The target is mitochondrial 5',3'-nucleotidase from Laurasiatheria.

Target sequence: MIRLRGWCSRRPRGAAGPAGRRWASGGPAGRALRVLVDMDGVLADFEGGFLRKFRARFPDQPFIALEDRRGFWVSEQYGRLQPGLSEKAISIWESENFFFDLEPLPGAVEAVKQMANLESTDVFICTSPIKMYKYCPFEKYAWVEKHFGPDFLEQIVLTRDKTVVSADLLIDDRVDITGAEPNPSWEHVLFTACHNRHTQLQPSIRRLHSWADDWRAILDSKRPH

Starting minibinder sequence: RPGDTPRVRRQKMIVEILARRAMKKDPEHRGIYQYIYFNVDSFNEKELAELFIALVKVLLAAQ

All structures and binding effects described here are computed predictions that only experiments could confirm.

## Variant 1: L18Y+A61F

In the starting binder, L18 on helix 1 grazes target Y141, and A61 on helix 3 grazes target L4. The binder with L18Y+A61F should bind far less avidly than the starting design, which remains the current lead. No reliable complex emerges, so contacts cannot explain the loss, although the two rings may be too bulky.

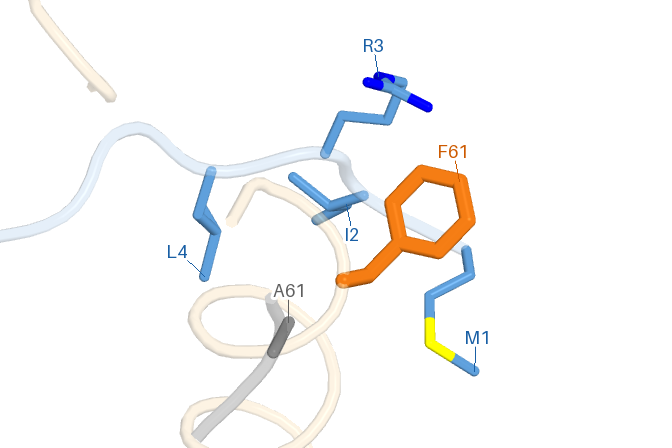
A61F is overlaid on the earlier pose near target I2 and L4, with the old side chain gray, the new one orange and target residues blue. These views use one predicted model apiece and draw its polar contacts as dashes; the text follows the consensus of the predictions, so the two can differ.

## Variant 2: Y33D+A61I

Binder Y33, on helix 2, lightly touches target I2, as A61 does target L4. Against the current lead, Y33D+A61I likely loses heavily on predicted binding. D33 finds no lasting partner, I61 brushes target Y133, and binder R7 and R10 leave target F138. Losses so far from the substitutions suggest a change in how the helices sit.

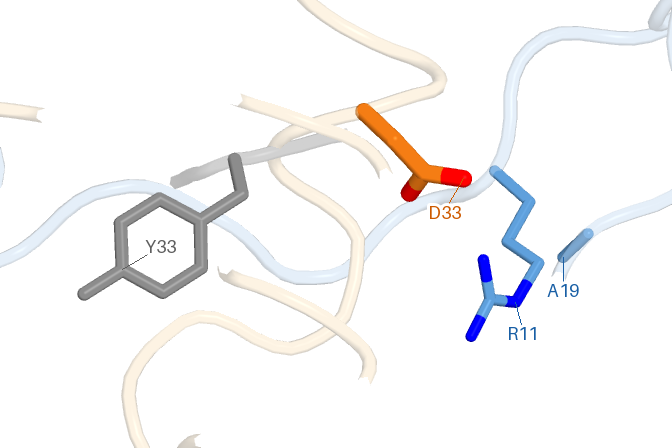
Y33D is shown near target R11 and A19, with the old binder overlaid on the new pose.

## Variant 3: K25M+F52Y+K57H

Binder K25 lies against target L4, R5 and G6, sharing a backbone hydrogen bond with R5. On helix 3, F52 contacts target P137, F138 and Y141, and K57 meets target Y133. The sequence containing K25M+F52Y+K57H is predicted to bind more loosely than the current lead.

M25 disengages, H57 keeps its partner, and Y52 gives up target Y141 while hydrogen bonding to the backbone of target Y133 and F138. The new bonds apparently fail to repay the lost packing.

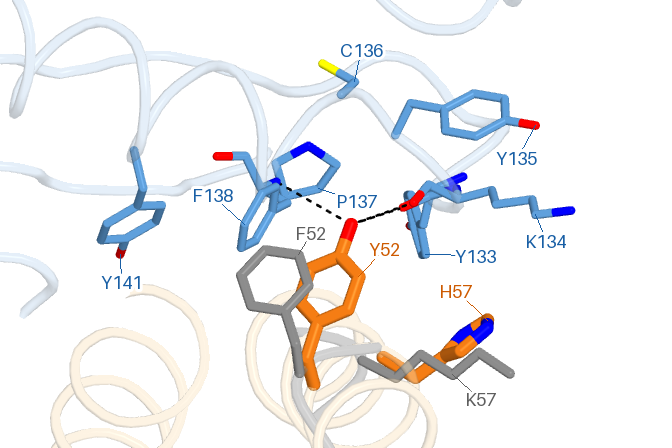
F52Y+K57H is shown with target Y133, P137, F138 and Y141.

## Variant 4: R10L+I14M

On helix 1, binder R10 rests against target F138, A142 and E145, forming a salt bridge with the last, while I14 contacts target F138 and Y141. R10L+I14M leaves the predicted hold on the target much tighter, and this variant becomes the current lead.

L10 loses the salt bridge but keeps those neighbors and adds target L153, while M14 retains the partners of isoleucine. Leucine plausibly suits this largely nonpolar patch better than a charged side chain, though neither substitution is tested alone.

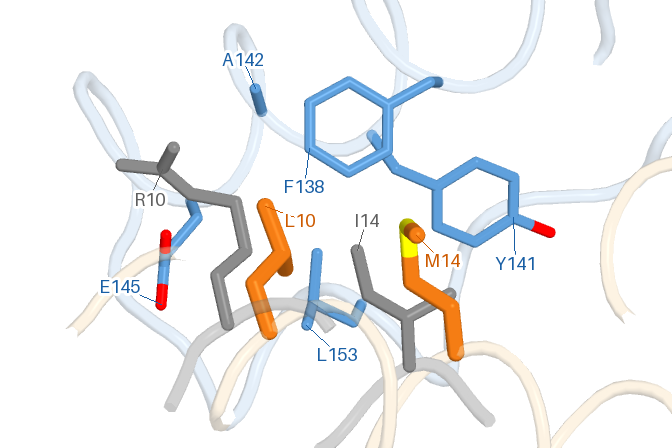
R10L+I14M is shown with target F138, Y141, A142, E145 and L153.

## Variant 5: R20L+R21K+I53V

Binder R20 forms a salt bridge with target E154, R21 hydrogen bonds to the backbone of target E154 and I156, and both touch target W7. Binder I53 meets target Y133. The binder with R20L+R21K+I53V should bind far less avidly than the current lead.

K21 preserves the backbone bonds, but L20 moves to target P12 and V53 only skims target Y133. Binder L10 and M13 also lose target L153. The missing salt bridge and thinner packing may both contribute.

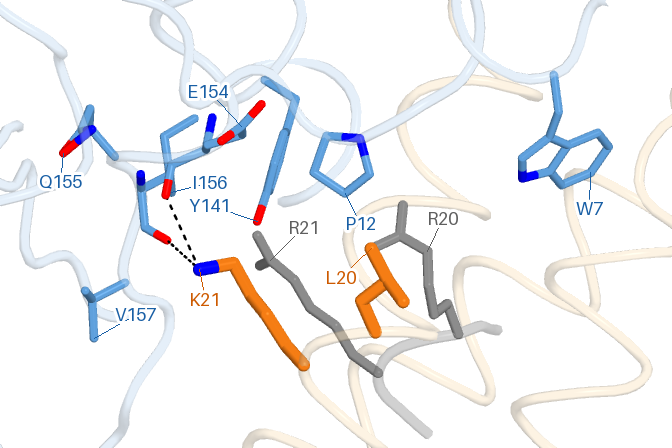
R20L+R21K is shown with target W7, P12, E154 and I156.

## Variant 6: R7M+M14F+K24F

Binder R7 and M14 both contact target F138, M14 also meets target Y141, and K24, late in helix 1, has no regular partner. Against the current lead, R7M+M14F+K24F is expected to lose by a wide margin on binding. The binder cannot be placed reliably, so crowding by a rigid ring at position 14 is only a conjecture.

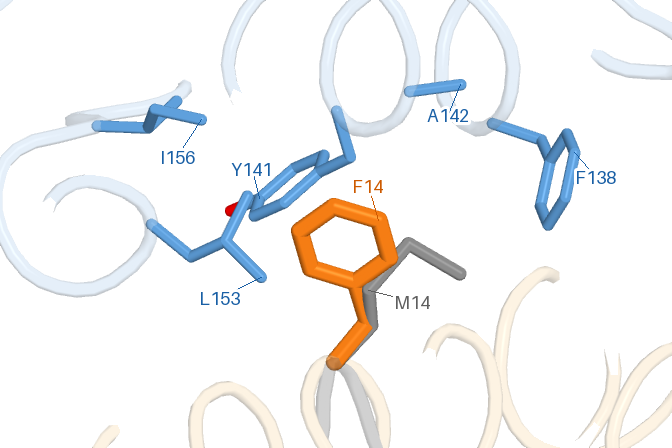
M14F is overlaid on the earlier pose among target F138, Y141 and L153.

## Variant 7: Q11R+M14N

Binder Q11 grazes target F138, beside M14 on target F138 and Y141. The sequence containing Q11R+M14N is predicted to bind much more loosely than the current lead. R11 settles against target F138, but N14 loses that ring and binder L10 loses target L153. Short, polar asparagine is probably a poor match for this aromatic surface.

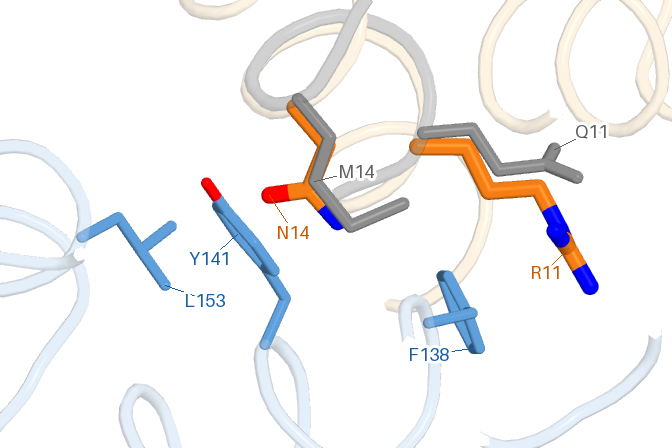
Q11R+M14N is shown with target F138, Y141 and L153.

## Variant 8: R7V+L10G

Binder R7 leans on target F138, and L10 spans target F138, A142, E145 and L153. R7V+L10G leaves the modelled hold far looser than that of the current lead. V7 loses contact and G10 merely brushes target E145. Glycine removes the side chain and tends to destabilize helices, costs that contacts gained elsewhere apparently cannot cover.

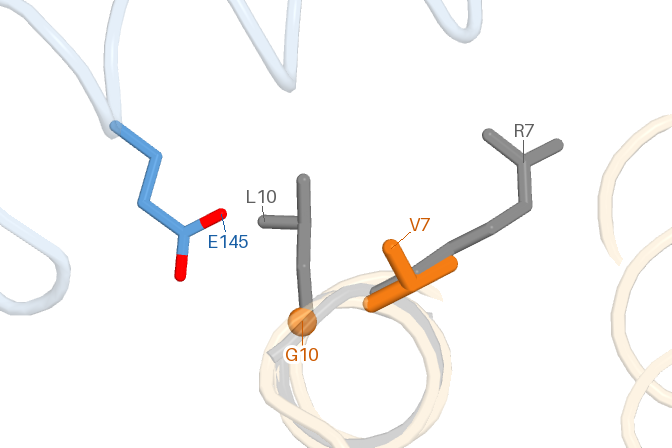
R7V+L10G is shown near target E145, with the old binder overlaid on the new pose.

## Variant 9: R20K+K24P+F52I

Binder R20 contacts target W7 and E154, K24 is unengaged, and F52 covers target P137, F138 and Y141. The binder with R20K+K24P+F52I should bind far less avidly than the current lead. There is no dependable complex to inspect, but proline may disrupt helix 1, and isoleucine may poorly replace a broad aromatic face.

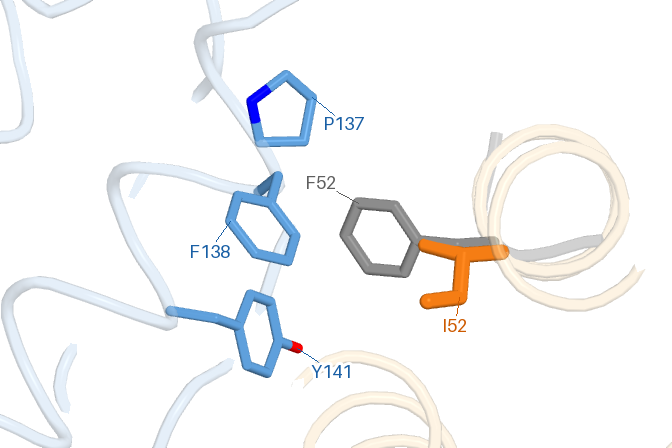
F52I is overlaid on the earlier pose beside target P137, F138 and Y141.

## Variant 10: R20F+K24G

Binder R20 touches target W7 and pairs with target E154, whereas K24 has no stable contact. Against the current lead, R20F+K24G likely loses on predicted binding. F20 lies against target R10, G24 stays unengaged, and binder Q63 gains hydrogen bonds to target T159 and R160. The lost salt bridge or a more flexible helix may outweigh these gains.

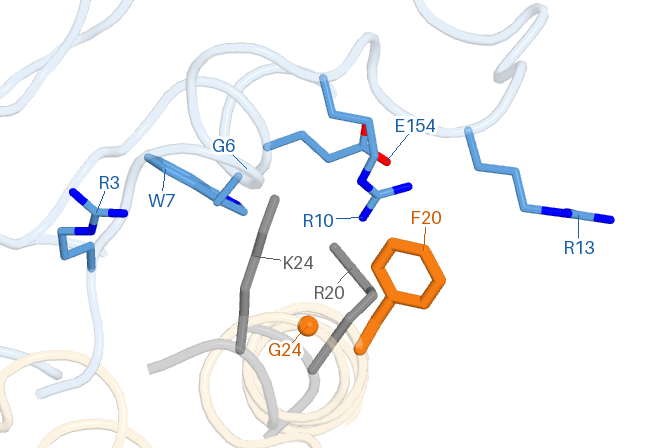
R20F+K24G is shown with target W7, R10 and E154.

## Variant 11: L18E+K24E

Binder L18 only skims target Y141, and K24 holds nothing on the target. The sequence containing L18E+K24E is predicted to bind much more loosely than the current lead. No trustworthy arrangement is available to explain why. One possibility is that L18 supports the binder's own fold, where a buried charge would be costly.

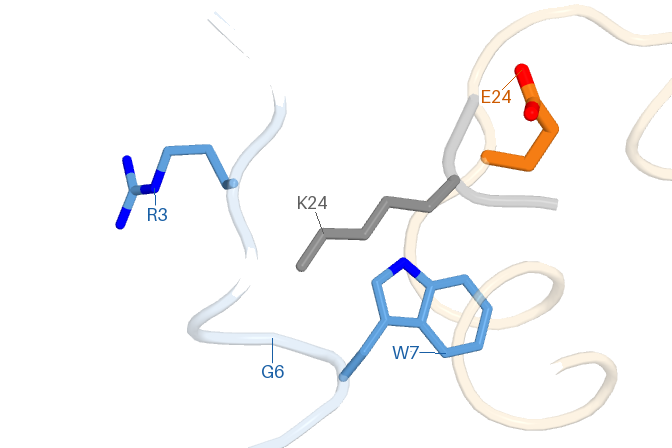
K24E is overlaid on the earlier pose near target R3, G6 and W7.

## Variant 12: M13G+K24T

Binder M13, on helix 1, sits against target P150 and L153, while K24 lacks a steady partner. M13G+K24T leaves the predicted hold far looser than that of the current lead. Neither new residue engages the target, and the binder docks differently. This suggests that methionine helps locate the helix, although K24T may contribute.

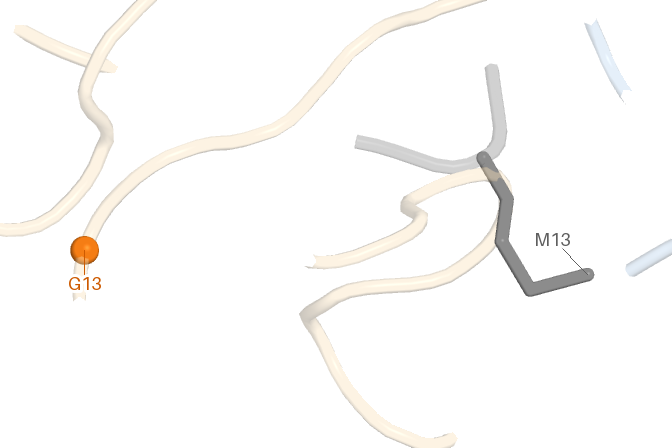
M13G is shown with the old binder overlaid on the new pose and no target residue near enough to draw.

## Variant 13: R7F+L60H

Binder R7 contacts target F138, and L60, on helix 3, nestles among target P129, Y133, L158, T159 and R160. The binder with R7F+L60H should bind far less avidly than the current lead. F7 keeps its partner, while H60 hydrogen bonds to target Y133 but loses target L158. A polar ring may fit this site less well than leucine.

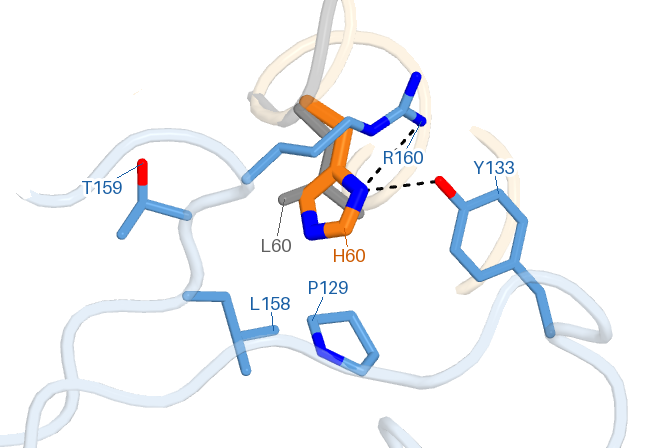
L60H is shown with target P129, Y133, L158, T159 and R160.

## Variant 14: M14W+R21I+K57I

Binder M14 meets target F138 and Y141, R21 touches target W7 and bonds to the target backbone, and K57 contacts target Y133. Against the current lead, M14W+R21I+K57I is expected to lose heavily on binding. The complex is too uncertain to interpret, but tryptophan may be oversized, and an isoleucine side chain cannot donate hydrogen bonds.

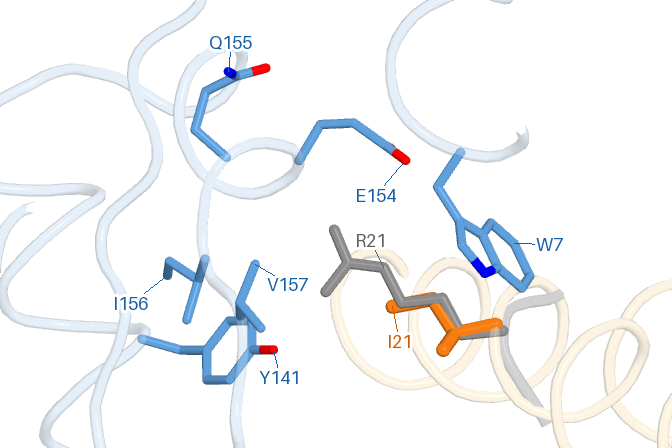
R21I is overlaid on the earlier pose near target W7, E154 and I156.

## Variant 15: M14I+K25A+F38D

Binder M14 rests on target F138 and Y141, while neither K25 nor F38, on helix 2, steadily touches the target in the current lead. The sequence containing M14I+K25A+F38D is predicted to bind more tightly and becomes the current lead.

I14 keeps both aromatic partners, and A25 and D38 remain unengaged. As the binder resettles, Q63 hydrogen bonds to target T159 and the backbone of target R160, while V56 loses target P137. Similar Q63 bonds appear in variant 10, so the contacts do not clearly explain the gain.

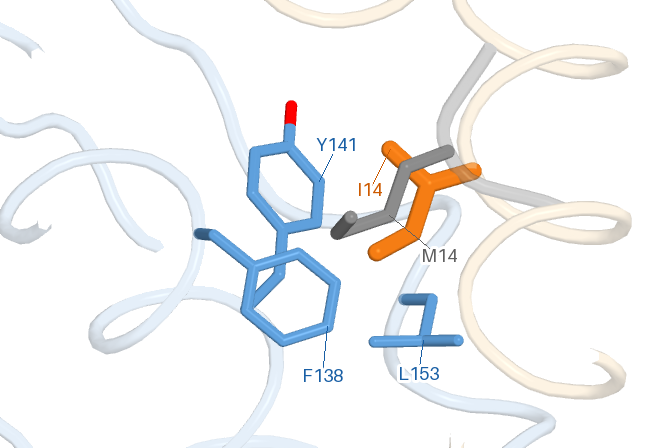
M14I is shown with target F138, Y141 and L153.

## Variant 16: K24Y+K57I

Binder K24 now lies against target R10, and K57 against target Y133. K24Y+K57I leaves the predicted hold about as it was, so the current lead is retained. Y24 contacts target G6 instead, and I57 keeps target Y133. Neither lysine appears essential, unless opposing effects cancel.

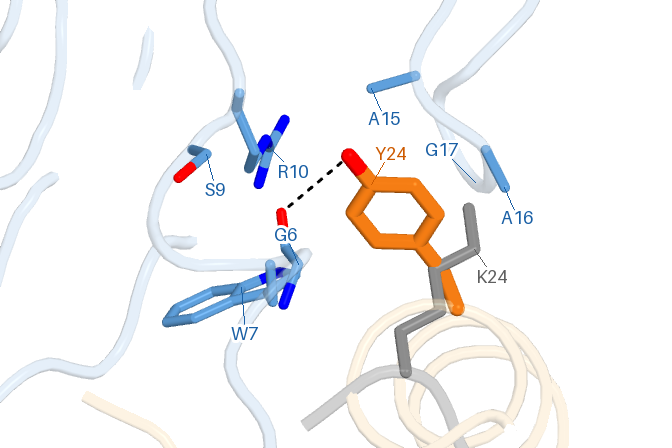
K24Y is shown with target G6, W7 and R10.

## The resulting design

The best design is variant 15, which is predicted to bind far better than the start. It carries R10L+K25A+F38D, position 14 having returned to isoleucine.

Final sequence: RPGDTPRVRLQKMIVEILARRAMKADPEHRGIYQYIYDNVDSFNEKELAELFIALVKVLLAAQ

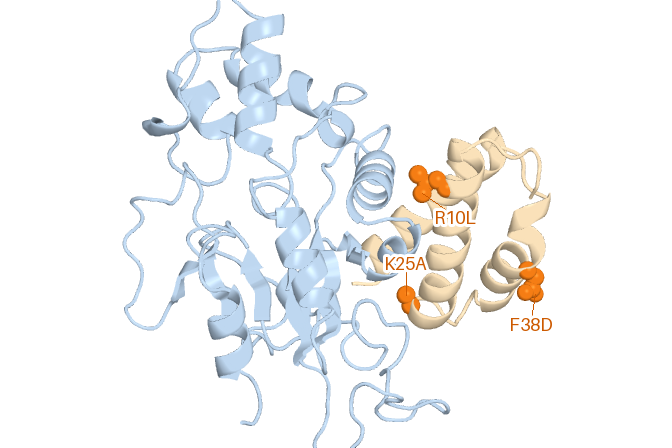
The final complex shows the target in pale blue and the binder in pale orange, with side chains that differ from the start as orange spheres.

The predictions favor a nonpolar face on helix 1, with binder L10, M13, I17 and either isoleucine or methionine at position 14 covering target F138, Y141, A142, P150 and L153. Beside it, they favor binder R20 for its salt bridge to target E154, and a hydrogen bond donor such as R21 for the target backbone. On helix 3, they favor aromatic F52 against target P137, F138 and Y141, and aliphatic I53, V56 and L60 around target Y133 and L158, followed by polar Q63 near target T159 and R160. Binder positions 24 and 57 appear to allow some variety.

Because every variant combines substitutions, the warnings are inferences. The predictions disfavor glycine or proline within helix 1, large rings or a small polar residue at binder position 14, a polar ring at 60, and added bulk or charge at 18 and 61. An extra hydrogen bond does not appear worth the loss of well-matched nonpolar packing.